Fitting a nanobody to a Deferribacter thioesterase

A patch of strands and loops that mixes greasy side chains, charges and exposed backbone is an awkward thing to bind. A partner has to cover the hydrocarbon without stranding polar groups away from water. That is the problem here, on a thioesterase from Deferribacter.

The target sequence: MKVTVEVEVRYGDLDTYGHVNNVMFFRYFEVARTKAFKKDFLELMKDGVFILVVKAECEYKKPINFIDKVYVTMEVIDIGNTSFTISYTLHDNNGTIFAIGKTVMVTYDNKTNKPIKIPEKFLKIIKG

The starting nanobody: EVQLVESGGGLVQAGGSLRLSCVASGIIIESSQMAWYRQPPGNERDWVATIYKDVILYADSVKGRFTVSRDNAKNTLYLQMNSLEPEDTATYYCWDGFGDIWGQGTLVTVSS

Computed backbone of the complex, before any changes:
């Protein structure tokens, strides 16, 4: 599964040097996975299943300026029993890569607060 | 001093294939963000593809037809172009994104 979304750079995202703050890159990852999975996340929540980030990492290559067009390309790259890994590339869709990142996601039962096997309905979606 | 030298351009019939090469010196392409751009006659330079480590991105116009790769031992970047169309006619340039260095380009002409 591979998805590309555009993200909006806002004034509040900038640091004192006029570049997008490094922490905001993780917010841009979140925007991408929300756009890709919002409906599916909501359906899982009705069944008492949460999808949580347990690890996040980002390798910064170039600063993002306010005027840059920013896209996030995300791909599910590894699927375990209770976990899956998402890869993210921040780029301008014009040859520049700003950053590469990953998040490890875990499916939890919200009543027991324990990892559970990825629900089959959702497994089909992230494999597709 | 950094140099990028493209080669492999030429005249090809529509539907044909070419492989472009970009030999780099003064940088290690494995460690850099490398890209291909093209400039059609009388037009602006368009992005084609970018490779950095295991991440590869393609412009929509070339997805499924073009493949970027590199040979780290030869310090050479490649662009395999298949199913060529007349609109692919352009001068193709290699770009080192970290150093902002361009090659001289290699001309590809696709005849109908």
């Amino acid at each position: 599964m591979k998805v590309t979304v555009e993200v909006e750079v806002r004034y509040g995202d900038l640091d004192t040097y006029g570049h997008v703050n490094n922490v905001m890159f993780f917010r841009y990852f979140e925007v991408a996975r929300t756009k890709a999975f919002k409906k599916d996340f909501l359906e899982l929540m009705k069944d008492g299943v949460f999808i949580l980030v347990v690890k996040a990492e980002c390798e910064y290559k170039k600063p993002i300026n306010f005027i840059d067009k920013v896209y996030v390309t995300m791909e599910v790259i590894d699927i375990g029993n209770t976990s899956f890994t998402i890869s993210y590339t921040l780029h301008d869709n014009n040859g520049t890569i700003f950053a590469i990142g990953k998040t490890v996601m875990v499916t939890y039962d919200n009543k027991t607060n324990k990892p559970i096997k990825i629900p089959e309905k959702f497994l089909k979606i992230i494999k597709g | 001093e950094v140099q990028l030298v493209e080669s492999g351009g030429g005249l090809v019939q529509a539907g044909g294939s070419l492989r472009l090469s970009c030999v780099a010196s003064g940088i290690i392409i494995e460690s850099s963000q490398m890209a291909w751009y093209r400039q059609p006659p009388g037009n602006e330079r368009d992005w084609v593809a970018t490779i950095y480590k295991d991440v590869i991105l393609y412009a929509d116009s070339v997805k499924g037809r073009f493949t970027v790769s590199r040979d780290n031992a030869k310090n050479t970047l490649y662009l395999q172009m298949n199913s060529l169309e007349p609109e692919d006619t352009a001068t193709y340039y290699c770009w080192d994104g970290f150093g902002d260095i361009w090659g001289q380009g290699t001309l590809v002409t696709v005849s109908s």

Every structure and outcome below is computed from modelled interfaces, and none is measured. Numbering runs sequentially along each chain, with no antibody scheme.

At the start, the binder's CDR2 lies against the target's strands, while framework residues Y37 and W47 meet the target loop around N94. Each trial mutates the working design, the best so far, and is compared with it.

1. Does binding survive T50->F, W95->E and F98->Y intact? No, it is predicted to weaken sharply. The binder's T50, in CDR2, had hydrogen-bonded to the backbone of target G95 and rested on target I97, while W95 and F98 in CDR3 only grazed the target. Phenylalanine cannot make that bond, a plausible cause, though the variant has no reliable pose to inspect.

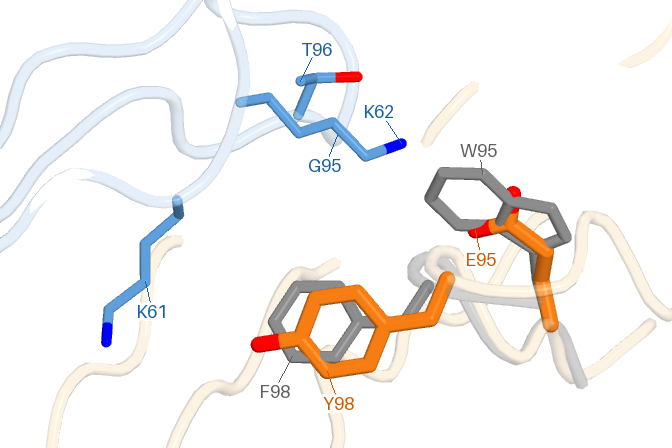
F98->Y and W95->E laid onto the earlier pose near target K61, K62, G95 and T96, with old side chains gray, new ones orange and the target blue. Dashes in these pictures mark polar contacts in a single prediction; the text counts only contacts that most of the models share.

2. Do T50->R, L57->D and F98->L damage the interface? Yes, predicted binding suffers badly, and the model finds no convincing placement. Besides replacing the threonine, this puts a charge where CDR2's L57 lay against target H91 and I97. Burying a carboxylate is costly, but the blame cannot be divided among these mutations.

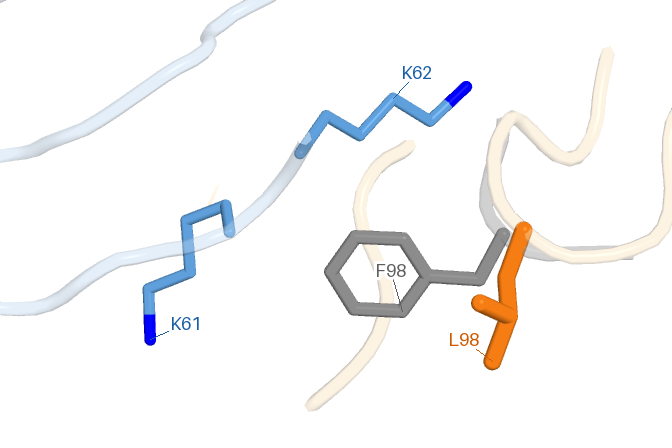
F98->L laid onto the earlier pose beside target K61 and K62.

3. Does I56->T leave the binder better or worse off? Neither, as predicted binding is about equal. This CDR2 position only brushes target K2 with either side chain, so losing some hydrocarbon probably costs little. The working design stays as it is.

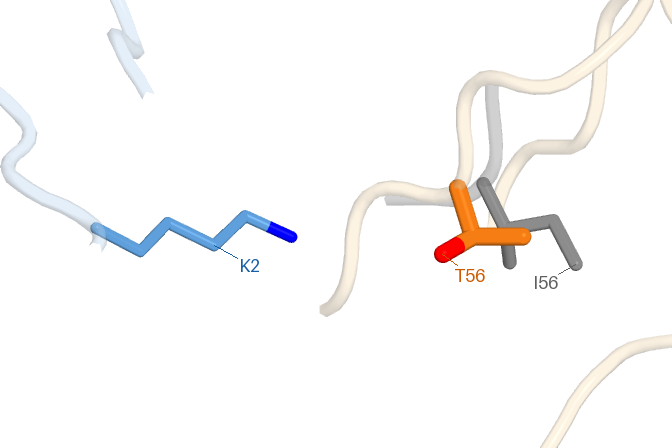
I56->T beside target K2.

4. What does G97->T do to the strength of the complex? Nothing notable, by prediction. The binder's CDR3 glycine had a backbone hydrogen bond to target K62, whereas threonine just skims target G95. Meanwhile, binder Y52 gains a hydrogen bond to target E59, and binder K53 escapes the like charge of target K61. These changes may cancel, and the mutation is not kept.

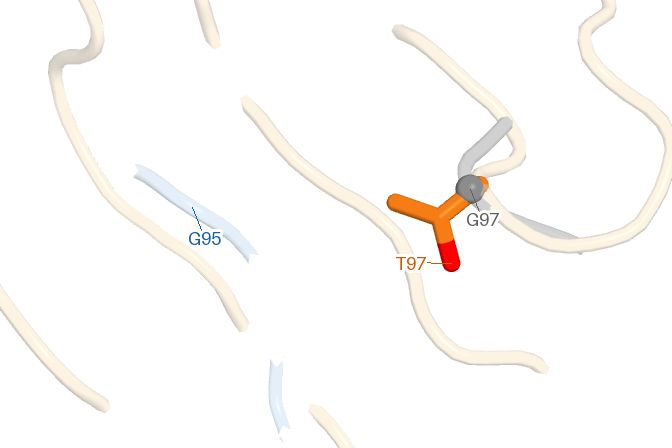
G97->T beside target G95.

5. Is the T50->N variant predicted to be the better binder? No, it is predicted to be far worse, with no dependable pose. Asparagine can hydrogen-bond, but it has a different reach and lacks threonine's methyl group. This lone mutation suggests that bonding to target G95 while fitting against target I97 takes more than polarity.

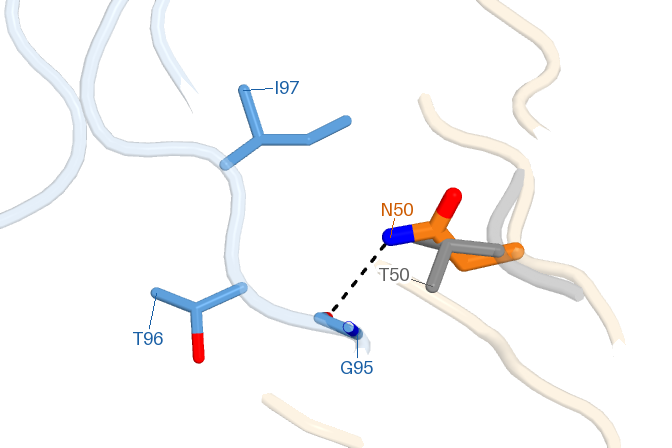
T50->N with target G95, T96 and I97.

6. Would Y52->H, K53->R and V55->I tighten or loosen the grip? Tighten it, the model predicts, and all three CDR2 mutations enter the working design. Histidine still leans on target K61 but gives up tyrosine's hydrogen bond to it and the contact with target I100. Arginine preserves the salt bridge to target E59 and remains near K61. Position 55 shifts from target T89 and I100 to target I97. Better coverage of that isoleucine may help, though this trial cannot assign credit.

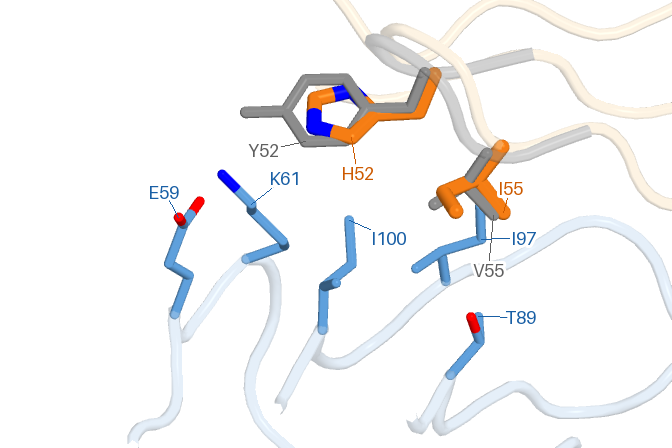
Y52->H and V55->I among target E59, K61, T89, I97 and I100.

7. Does binding come through I29->V intact? No, the prediction is much weaker, without a trustworthy pose. The binder's I29, in CDR1, has no stable contact with the target, so the contacts do not explain this. It might support the shape of its own loop.

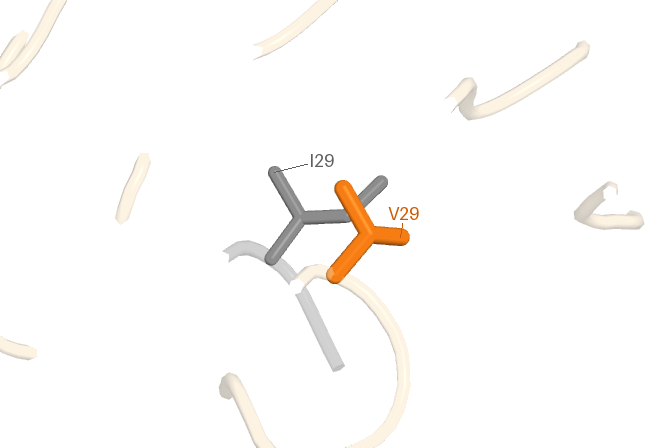
I29->V, with no target residue close enough to draw.

8. Do Q33->P, R53->Y and G97->D harm the interface? Yes, the predicted harm is severe, and no clear pose emerges. Proline removes the CDR1 glutamine that touched target I97 and bonded to its backbone. Tyrosine cannot form the salt bridge to target E59, and aspartate replaces the glycine that bonded to target K62. Any of these could matter.

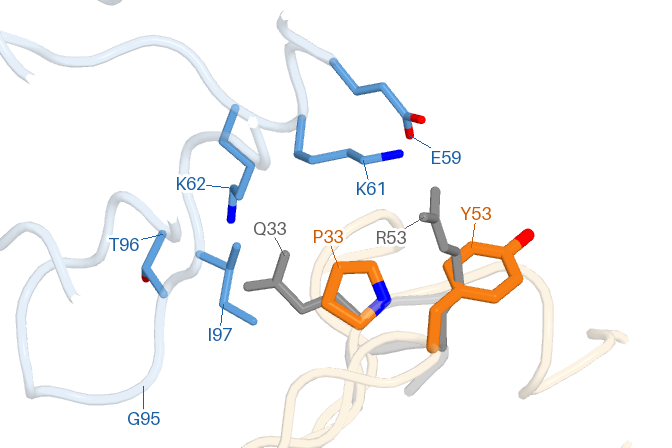
R53->Y and Q33->P laid onto the earlier pose near target E59, K61 and I97.

9. Is the binder better or worse with A35->R? Far worse, in the prediction, and it no longer docks convincingly. The alanine, at the end of CDR1, makes no lasting target contact. A long, charged side chain may simply not fit there.

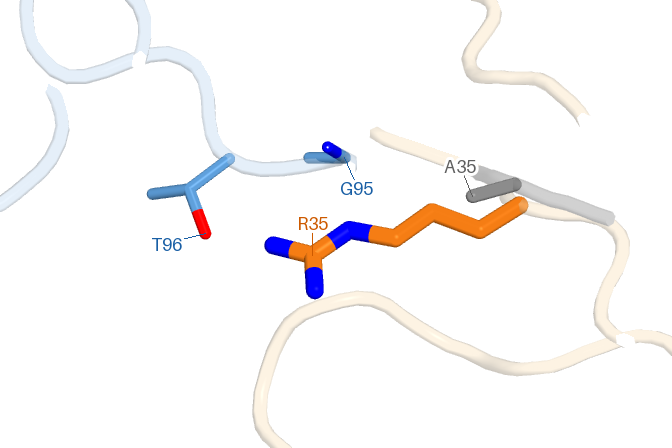
A35->R near target G95 and T96.

10. What does I55->V do to the complex? It is predicted to weaken it. Restoring valine brings back the contacts with target T89 and I100 at the expense of the one with target I97. This isolates one part of trial 6: with H52 and R53 in the binder, isoleucine is favored, perhaps because its extra carbon reaches that hydrophobic side chain.

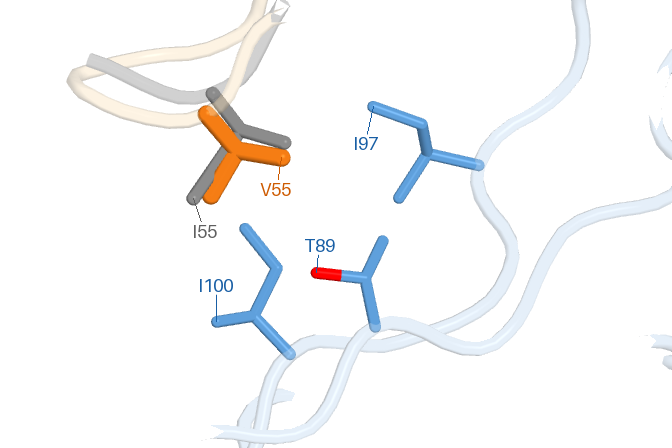
I55->V with target T89, I97 and I100.

11. Does the model prefer the variant with Q33->G, R53->W and G97->E? No, it predicts far poorer binding and settles on no firm pose. These are the positions changed in trial 8. Again the binder loses the glutamine facing target I97 and the positive partner for target E59, and again it gains an acid in CDR3, so the causes remain entangled.

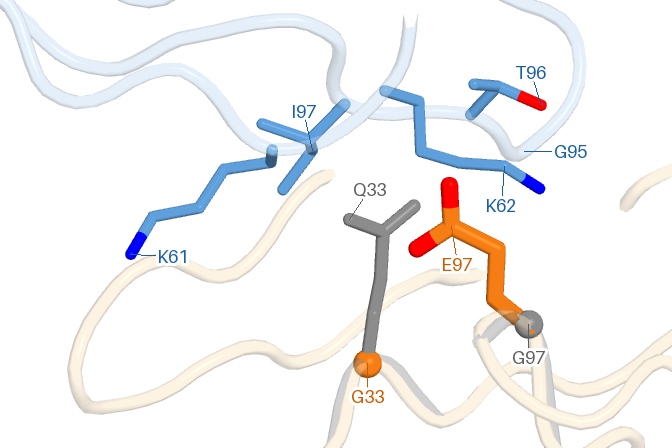
G97->E and Q33->G laid onto the earlier pose near target K61, K62 and I97.

12. Would A35->Q tighten or loosen the grip? Loosen it greatly, by prediction, leaving the pose uncertain. The alanine has no regular target contact to lose. Since neutral glutamine fares as poorly as arginine, size is a likelier explanation than charge.

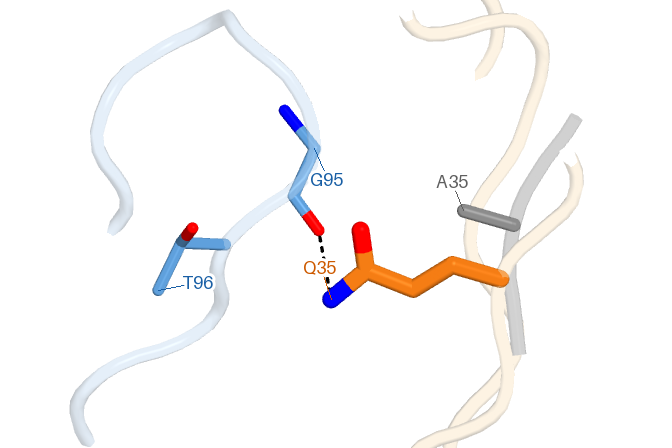
A35->Q near target G95 and T96.

13. Does binding survive T50->S, H52->R and R53->K? No, it is expected to fall steeply, and no credible pose remains. Serine keeps the hydroxyl but drops the methyl from a residue nestled against target G95 and I97. Arginine at 52 brings a positive charge to where histidine lay on target K61, inviting repulsion. Lysine at 53 already paired with target E59 in the starting design, making it the least obvious suspect.

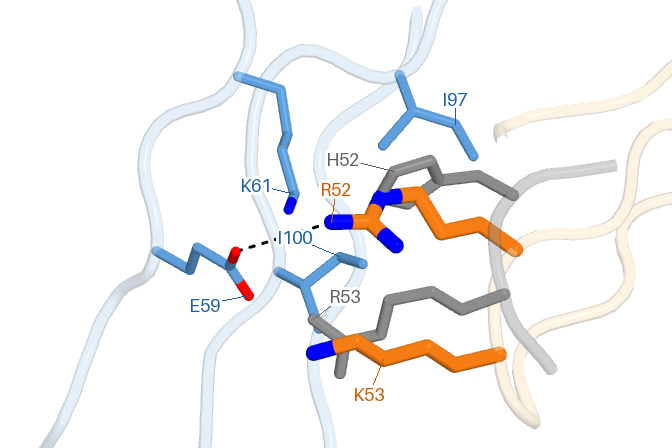
H52->R and R53->K with target E59, K61, I97 and I100.

14. Do T50->S, L57->P and G97->L damage the interface? Yes, heavily, according to a model that cannot place this variant with confidence. Proline removes the leucine covering target H91 and I97 and may distort the binder's backbone. The threonine's methyl goes again, and leucine adds bulk where glycine bonded to target K62. No single cause can be picked out.

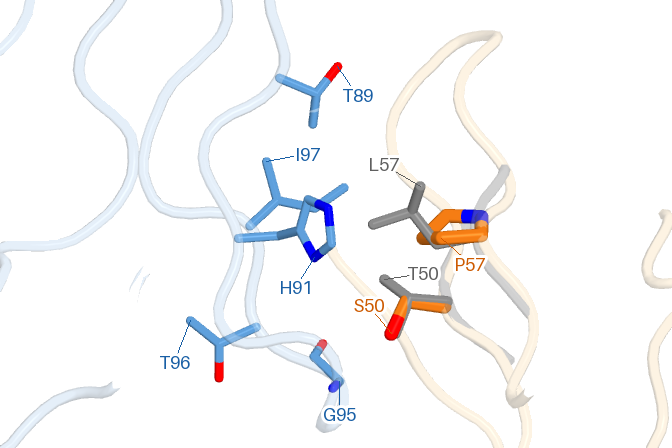
L57->P and T50->S laid onto the earlier pose near target H91, G95 and I97.

15. Do S31->N, I56->T and G97->Q leave the binder better or worse off? Better, the model predicts, and all three are carried forward. Position 31 in CDR1 stays clear of the target, while T56 now makes a backbone hydrogen bond to target K2. The binder's Q97 trades glycine's bond to target K62 for contact with target T96 and a hydrogen bond to the backbone of target I97.

Nearby, binder Q33 loses both its bond and its contact with that isoleucine, binder T50 stops packing against target G95, and binder L57 reaches target T73. The new glutamine seems to take over Q33's bonding role, though it is never tested alone.

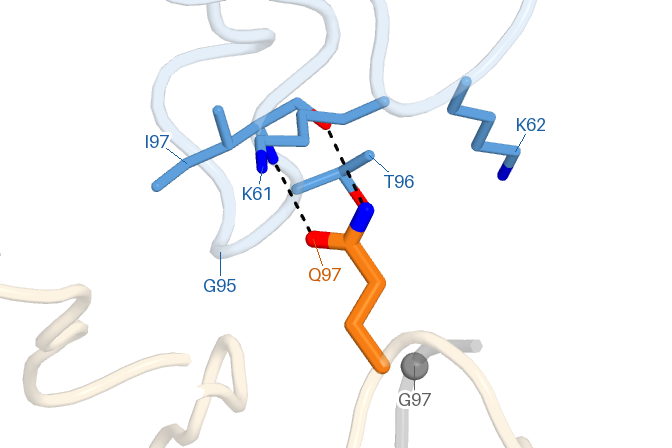
G97->Q among target K61, K62, G95, T96 and I97.

16. What does Q33->I do to the strength of the complex? It strengthens it greatly, by prediction, and joins the working design. The glutamine was by now only resting on target K61. Isoleucine keeps that contact and adds target I97, which binder L57 also regains. With binder Q97 satisfying the target's backbone, position 33 is probably free to supply hydrophobic surface instead.

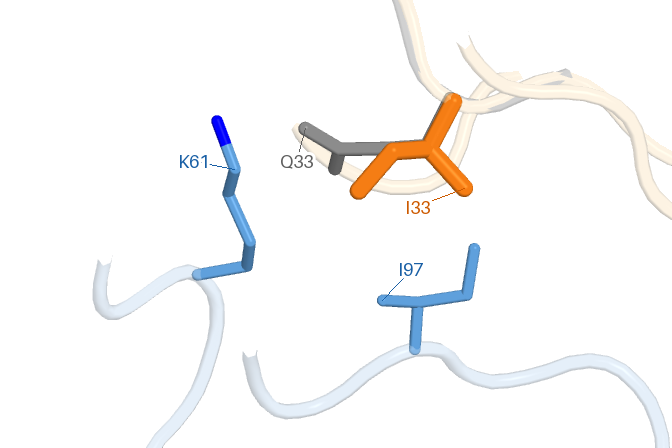
Q33->I with target K61 and I97.

The best design overall comes from trial 16, with a confidently modelled interface and predicted binding far better than at the start. It carries S31->N, Q33->I, Y52->H, K53->R, V55->I, I56->T and G97->Q.

Its sequence: EVQLVESGGGLVQAGGSLRLSCVASGIIIENSIMAWYRQPPGNERDWVATIHRDITLYADSVKGRFTVSRDNAKNTLYLQMNSLEPEDTATYYCWDQFGDIWGQGTLVTVSS

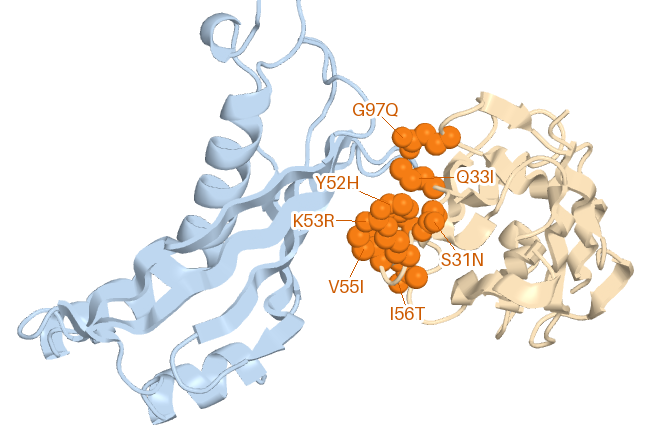
The whole final complex, with the target pale blue, the binder pale orange and side chains that differ from the start as orange spheres.

The predictions favor a binder that surrounds target I97 with hydrocarbon while satisfying the backbone nearby. Binder I33, T50 and L57 cover the isoleucine, and Q97, T50 and Y37 bond to the target's backbone at I97, G95 and N94, respectively. Binder W47 lies across that same loop. On the strand side, the favored design has isoleucine at 55, which ends up against target I100, a histidine at 52 against target K61 and I100, and a positive residue at 53 for target E59.

The predictions argue against enlarging the binder's A35, trimming I29 or replacing T50. Losing the charge at 53, putting aspartate or proline at 57, and placing an acid at 97 also look risky, although those changes were only tried alongside others.